A lone phenylalanine sits among the alanines of a surface helix on the target, a SAM-dependent methyltransferase from Gammaproteobacteria. A 76-residue helical minibinder is modelled against this helix and its surroundings.

Target sequence: MSARIGDNSAAQRNKEPIFDALVEHLAHARDVLEVGAGDATHARYAVERLPHCVWQSSEAPGHYRRLVAALADRSEQNLPRPLALDVRAAWPAGPYDAVFGANVAHIMDWTAVEALFSGAARVLRPAGRLCLYGPFLRRGKPPETGNAAFDAALRDRDPAMGLREIEALDALGEPLCLSRVADIAMPSDNRLLIWQKAADR

Starting binder: MTIDELVELLVDEIGEEDLEEESFKKKFAKYFAKRGGLQGAPTDDEDSVIDAFNDYPDVFEDLLKLAKKIYKKRKQ

The predicted pose of the binder on its target:
């Protein structure tokens, strides 16, 4: 599920630094599933920056029609039609080399975060990657001032929302054989976090 | 202190002209940073607050709506 986004959206501002990193970390990925694709800003940009990827966008049912409309003008074979995806419900069969989500973990309740991780683990190939972008908390460290303000506003709006501790997400991934392999600093005190599914050995 | 209570205090210090998106965002960020957030340790990092709410405008719109509501009530 994604927030409503205007013309000067967060996705427009964050797409360049996100994809600068994804070019490196998804260099060998072919099939990518995006959860919470919003207005398709990242999906459209992926055609330019990751032309080797088939970029499968998706959105929660309540936001799906907007995503469909945002991609109605596109017909590239590597940008297939969006899927409706509620992380708590059935996931596409996959398999995928990566699952990507921007600004989703702090606006869903914890059971949805758990479903995101478990669903991603199911549909990822061995060595596949779960990539989450957004603001996060670090255990034992005070948050940046902006992240503290945003976290407080989210929790006031809905106590089930809020910035997630990186350590809690790491712990969630552990029994799913998802290990954190990157924590990349991003502008505006955001981060790109990458977990990798265990390889076949 | 809640963020709603902080907005109530801020509204006492601003005029109607400051209830525009950019002016309110700047004044809120300055006020939040100087109070040290909700924990009371003042900072001068108002730019990080502005950046956070630029990235999440619908959450900020809710705060602005609250500020406008409080301002209108107090003018009555």
């Amino acid at each position: 599920m994604s927030a409503r986004i205007g013309d000067n959206s967060a996705a427009q501002r964050n797409k360049e630094p996100i994809f600068d990193a994804l070019v490196e970390h998804l260099a060998h990925a072919r099939d990518v599933l995006e959860v919470g694709a919003g207005d398709a800003t990242h999906a459209r940009y992926a055609v330019e920056r990751l032309p080797h990827c088939v970029w499968q966008s998706s959105e929660a049912p309540g936001h799906y029609r907007r995503l469909v409309a945002a991609l109605a003008d596109r017909s590239e074979q590597n940008l297939p039609r969006p899927l409706a995806l509620d992380v708590r419900a059935a996931w596409p069969a996959g398999p995928y080399d990566a699952v990507f989500g921007a600004n989703v973990a702090h606006i869903m309740d914890w059971t949805a975060v758990e479903a995101l991780f478990s669903g991603a683990a199911r549909v990822l190939r061995p060595a596949g990657r779960l990539c989450l972008y957004g603001p996060f908390l670090r255990r034992g460290k005070p948050p940046e001032t902006g992240n503290a303000a945003f976290d407080a506003a989210l929790r006031d709006r809905d106590p089930a929302m809020g910035l997630r501790e990186i350590e809690a997400l790491d712990a969630l991934g552990e029994p799913l054989c998802l290990s954190r392999v990157a924590d990349i600093a991003m502008p505006s005190d955001n981060r790109l976090l990458i977990w990798q599914k265990a390889a076949d050995r | 202190m809640t963020i709603d209570e902080l907005v109530e205090l801020l509204v006492d210090e601003i005029g109607e002209e400051d209830l525009e998106e950019e002016s309110f965002k700047k004044k809120f960020a300055k006020y939040f940073a100087k109070r040290g957030g909700l924990q009371g340790a003042p900072t001068d990092d108002e730019d990080s607050v502005i950046d956070a709410f630029n990235d999440y405008p619908d959450v900020f719109e809710d705060l602005l709506k609250l500020a406008k509501k409080i301002y209108k009530k107090r003018k009555q």

That phenylalanine is Phe150, and its helix runs from Thr145 to the charged pair Asp156 and Arg157. All structures and binding outcomes here are computer predictions, not measurements. Each trial alters the best design so far, called the incumbent, and is compared with it.

## Trial 1: Position 52

Does Ala52Lys improve predicted binding to the target? Yes, greatly, and the variant becomes the incumbent.

In the binder's third helix, alanine touches only the target's Gly146. Lysine keeps that contact, lies against Asn147 and Phe150, and hydrogen bonds to Asn147, Asn190 and the backbone of Ser188. Its long reach and polar tip probably explain the gain. Elsewhere, binder Thr43 gains a hydrogen bond to target Thr145, and binder Asp58 a backbone hydrogen bond to target Arg157.

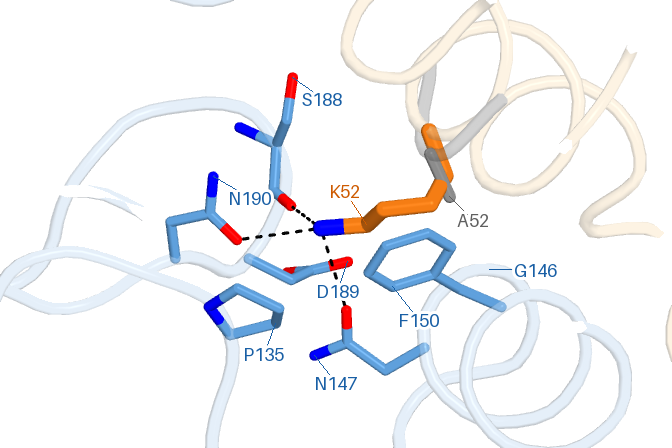
Ala52Lys, with the old side chain gray, the new one orange and target residues blue, including Asn147, Phe150, Ser188 and Asn190. The close-ups each come from a single predicted structure, whose polar contacts are dashed; the text counts only contacts that most of the models share.

## Trial 2: Position 38

How does Leu38Phe compare with the incumbent? It probably matches it in predicted binding, so leucine stays.

Either side chain at this loop position rests on the target's Ala152, and the larger ring finds no additional partner.

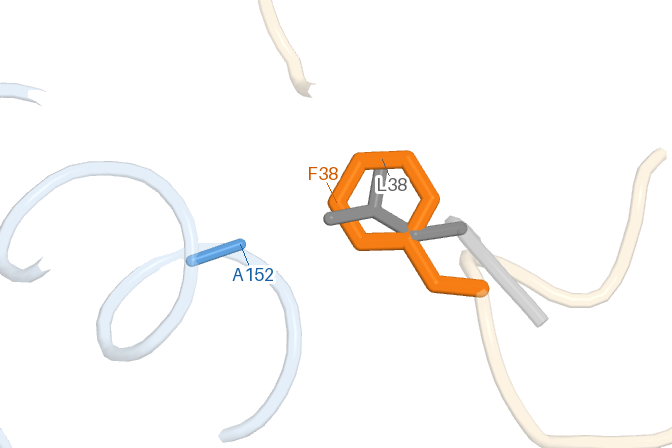
Leu38Phe beside target Ala152.

## Trial 3: Position 32

If the binder differs from the incumbent only by Phe32Leu, how does its affinity compare? Predicted affinity is much lower, and the change is dropped.

From the second helix, phenylalanine covers the target's Thr145, Ala148 and Ala149, whereas leucine reaches only Thr145. Binder Val49 also loses target Ala149, although binder Ser48 gains a hydrogen bond to target Asp189. A broad ring seems to suit this patch of small side chains.

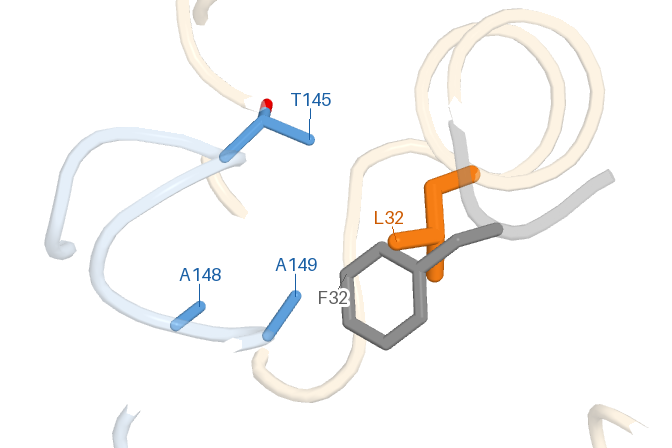
Phe32Leu with target Thr145, Ala148 and Ala149.

## Trial 4: Positions 32 and 49

Is Phe32Val + Val49Glu predicted to strengthen or weaken binding? It is predicted to weaken it sharply, so neither change is kept.

The incumbent's Phe32 and third-helix Val49 together cover the target's Thr145, Gly146, Ala148 and Ala149. The variant cannot be placed reliably, leaving its contacts unknown. Shrinking the ring and putting a charge against a largely nonpolar patch could both hurt, but their effects are not separated here.

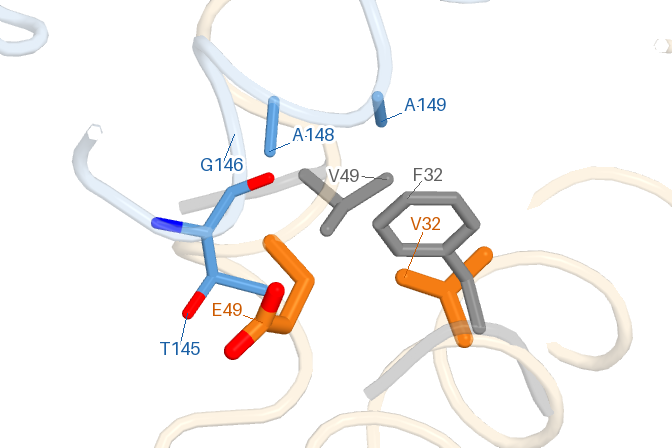
Phe32Val + Val49Glu laid onto the incumbent's pose, with target Thr145, Gly146, Ala148 and Ala149.

## Trial 5: Position 4

Does the binder bind the target better with Asp4Lys? Yes, it is predicted to bind better, and the change carries forward.

Aspartate in the first helix sits close to the target's Asp156, negative beside negative. Lysine instead leans on Asp156 and forms a salt bridge with it. The benefit may come from removing repulsion, adding attraction or both.

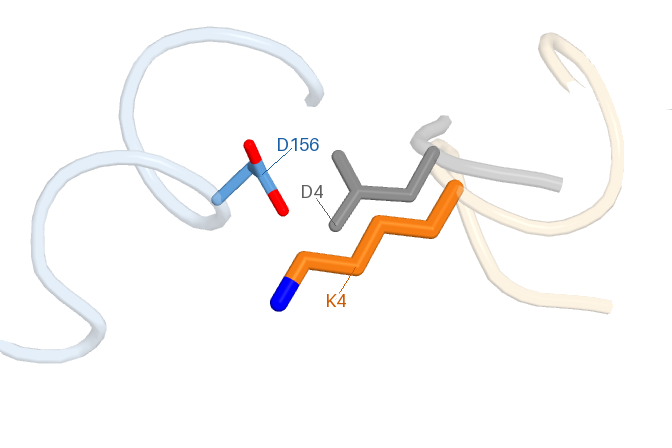
Asp4Lys beside target Asp156.

## Trial 6: Position 4

Does Lys4Trp improve binding to the target? No, it makes predicted binding worse, and lysine remains.

Tryptophan gives up the salt bridge and only grazes the target's Asp156. Its bulky, uncharged ring is plausibly a poor partner for a carboxylate.

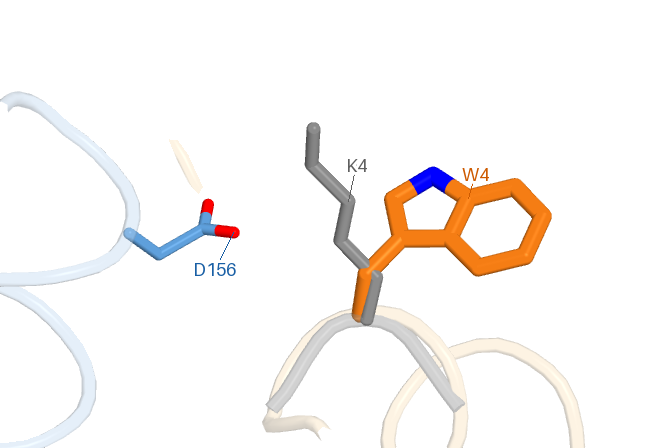
Lys4Trp beside target Asp156.

## Trial 7: Position 51

How does Asp51Lys fare against the incumbent? The two are probably level in predicted binding, so aspartate stays.

Both residues merely brush the target's Ser188 from the third helix, which may be why reversing the charge matters so little. Binder Phe53 picks up a contact with target Phe150, without evident benefit.

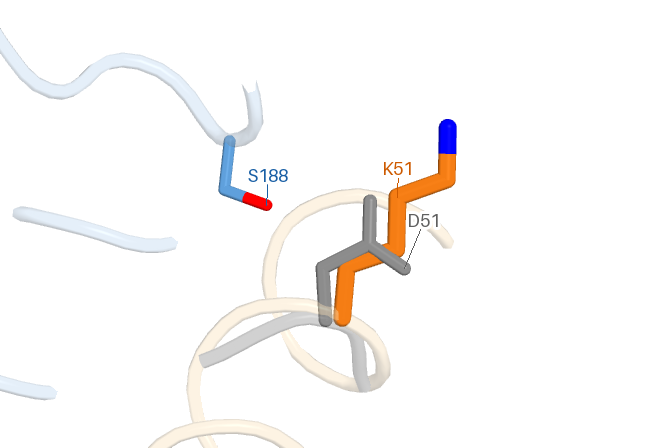
Asp51Lys near target Ser188.

## Trial 8: Position 56

What affinity is expected of a version differing only by Tyr56Gln? Lower than the incumbent's, so tyrosine is retained.

This loop tyrosine nestles against the target's Asn103 and Phe150 and hydrogen bonds to Asn103. Glutamine keeps only the Phe150 contact. Although it too can form hydrogen bonds, it apparently lacks the reach and shape to engage Asn103.

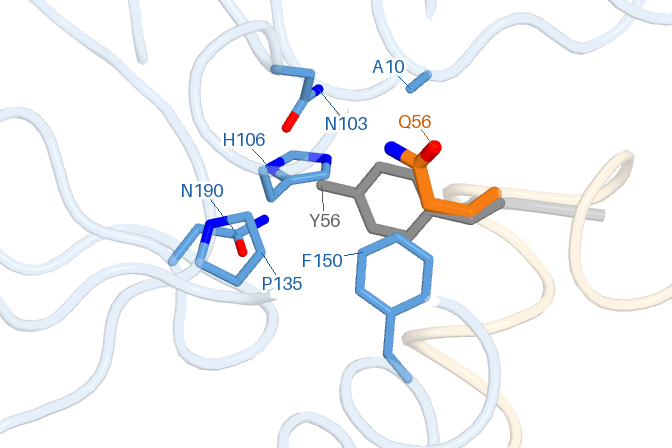
Tyr56Gln among target residues including Asn103, Pro135 and Phe150.

## Trial 9: Position 58

Is Asp58Ala predicted to strengthen or weaken binding? Neither; predicted binding stays about the same, and the incumbent stands.

In the fourth helix, aspartate makes a salt bridge and a backbone hydrogen bond with the target's Arg157, which alanine hardly reaches. Binder Asp62 also pairs with that arginine, perhaps making Asp58 dispensable.

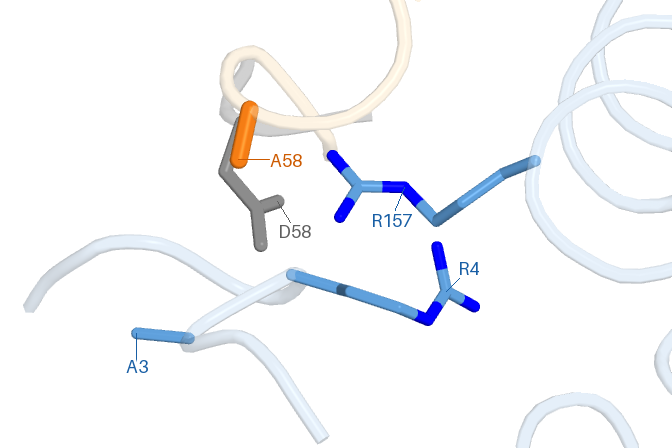
Asp58Ala with target Ala3, Arg4 and Arg157.

## Trial 10: Position 52

Does the binder bind better with Lys52Leu? No, predicted binding is far worse, and lysine keeps its place.

The variant has no trustworthy modelled position on the target. Leucine's side chain cannot reproduce lysine's hydrogen bonds to the target's Asn147, Ser188 and Asn190. Since alanine also does much worse than lysine, the site seems to need a long hydrogen bond donor more than nonpolar bulk.

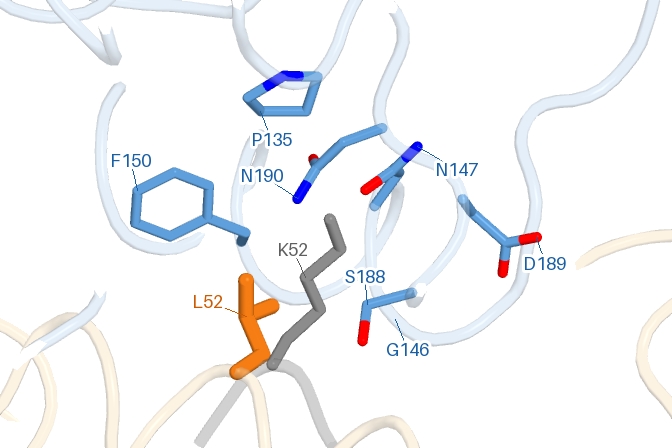
Lys52Leu among target residues including Asn147, Phe150, Ser188 and Asn190.

## Trial 11: Positions 60 and 62

Does Phe60Val + Asp62Gln improve predicted binding? No, the pair is roughly neutral and is not adopted.

Both sit in the fourth helix. Valine loses phenylalanine's contacts with the target's Ala149 and Phe150. Glutamine trades the salt bridge to target Arg157 for packing and a hydrogen bond there, and also bonds to the backbone of Ala153. Binder Asp58 loses its backbone bond to Arg157. The changes may each be harmless, or may offset one another.

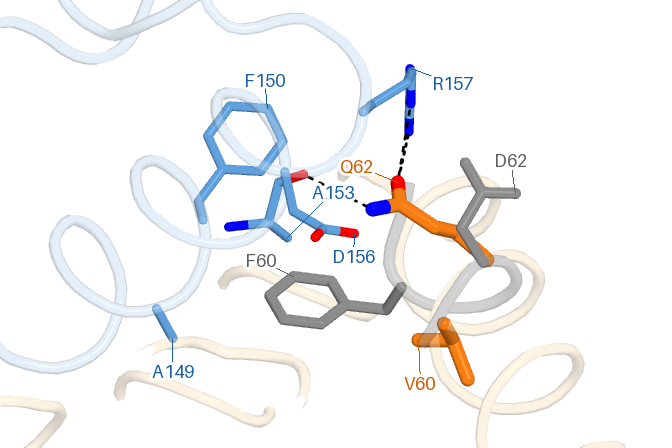
Phe60Val + Asp62Gln with target Ala149, Phe150, Ala153 and Arg157.

## Trial 12: Position 48

How does Ser48Thr measure up to the incumbent? It probably equals it in predicted binding, and serine stays.

Both offer a hydroxyl from the third helix and hydrogen bond to the backbone of the target's Gly146. The extra methyl group appears to be tolerated.

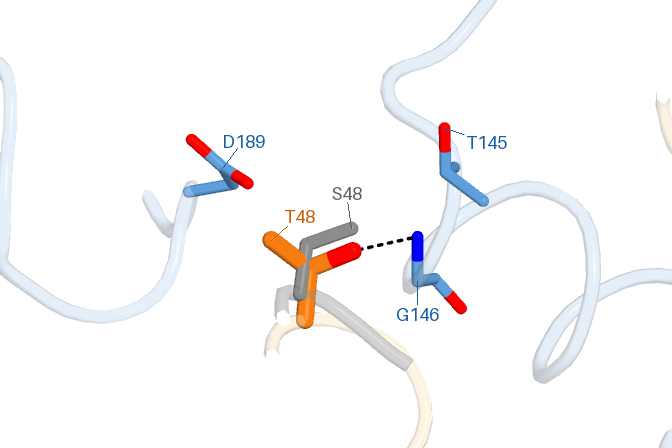
Ser48Thr with target Thr145, Gly146 and Asp189.

## Trial 13: Position 48

With Ser48Asp as the only difference, how does affinity compare? It is predicted to be lower, so the change is set aside.

Aspartate loses the bond to the target's Gly146 that serine and threonine share, and brings negative charge near target Asp189. Either could explain the decline. Binder Val49 also slips off Gly146, while binder Asp45 gains a hydrogen bond to target Thr145.

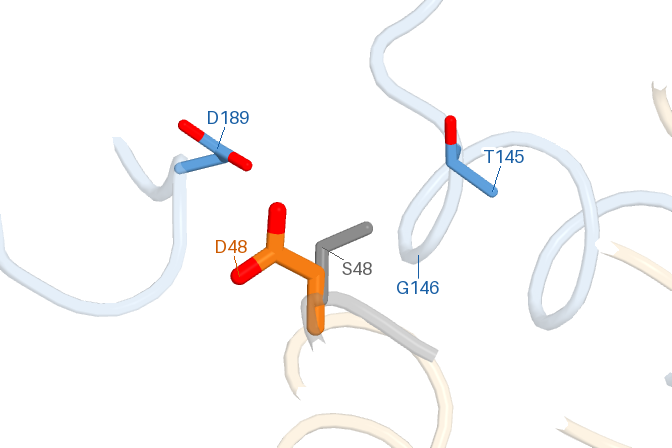
Ser48Asp with target Thr145, Gly146 and Asp189.

## Trial 14: Position 43

Is Thr43Ala expected to strengthen or weaken binding? It is expected to weaken it, and threonine remains.

This loop threonine hydrogen bonds to the target's Thr145, whereas alanine makes no lasting contact. The missing hydroxyl is the likely cause.

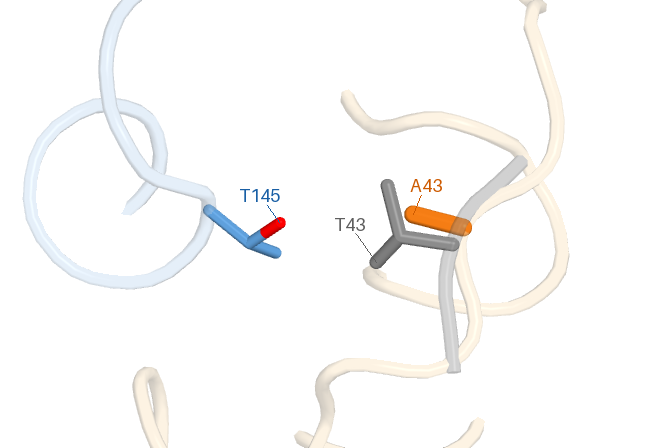
Thr43Ala near target Thr145.

## Trial 15: Position 4

Does the binder bind better with Lys4His? No, predicted binding is about the same, so lysine stays.

Histidine scarcely meets the target's Asp156, yet matches lysine without the salt bridge. This suggests that lysine's advantage over aspartate comes largely from removing repulsion. The contacts do not explain why tryptophan, with similarly faint contact, does worse.

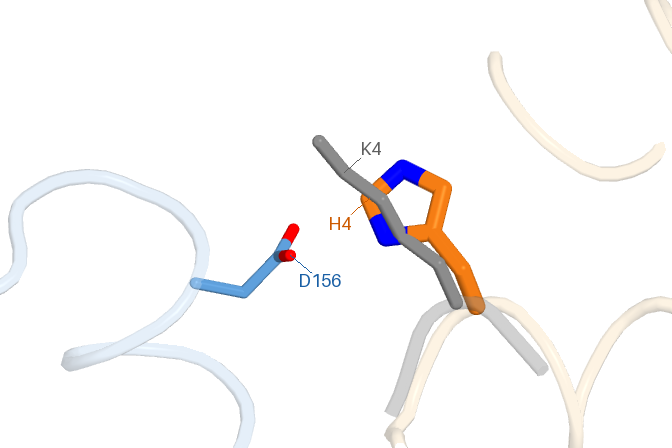
Lys4His beside target Asp156.

## Trial 16: Positions 3 and 66

Does Ile3Leu + Leu66His improve predicted binding? Yes, and the variant becomes the incumbent.

In the first helix, isoleucine touches the target's Ala152 and Asp156, while leucine lies on Ala152 and Ala153, possibly a better nonpolar match. Position 66, in the fourth helix, has no consistent target contact before or after. Neither change is tested alone, so neither can take the credit.

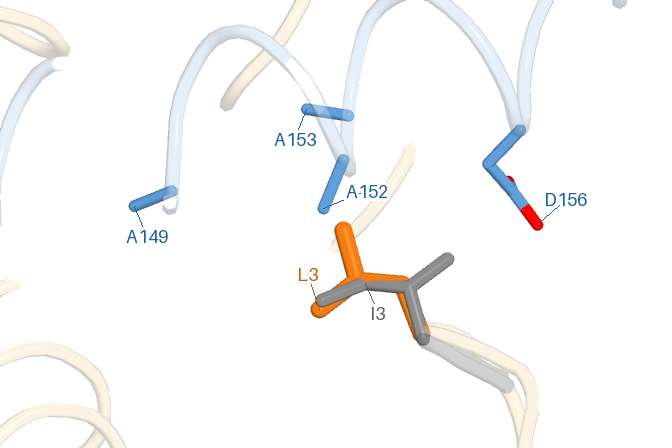
Ile3Leu with target Ala149, Ala152, Ala153 and Asp156.

## What the predictions favor

The best design overall carries Ile3Leu + Asp4Lys + Ala52Lys + Leu66His. Its interface is modelled with confidence, and it is predicted to bind far better than the start.

Final binder: MTLKELVELLVDEIGEEDLEEESFKKKFAKYFAKRGGLQGAPTDDEDSVIDKFNDYPDVFEDLLKHAKKIYKKRKQ

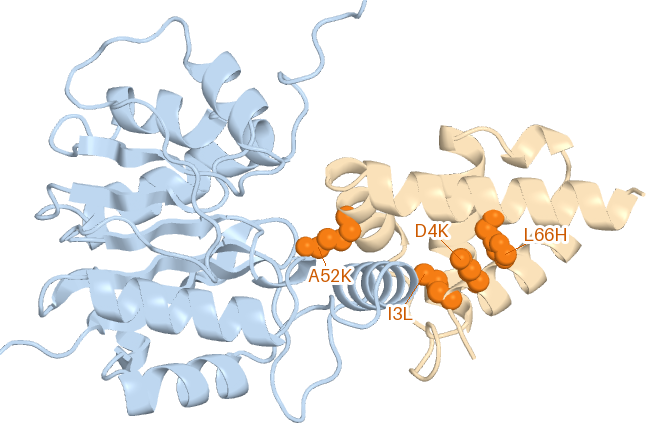
The whole final complex, with the target pale blue, the binder pale orange and side chains that differ from the start as orange spheres.

The predictions most strongly favor lysine at binder position 52, reaching the target's Asn147, Ser188 and Asn190, and a broad aromatic ring at 32, covering Thr145, Ala148 and Ala149. They also favor hydroxyl-bearing binder residues: tyrosine at 56, threonine at 43, and serine or threonine at 48. Lysine or histidine suits position 4, while Leu3 and His66 are supported only as a pair. Binder positions 38, 51 and 58 tolerate the changes tried, as do 60 and 62 together.

The predictions disfavor acidic side chains facing the target's Asp156 or Asp189. On the binder, they also argue against tryptophan at 4, nonpolar residues at 43 or 52, and giving up the ring at 32 or 56.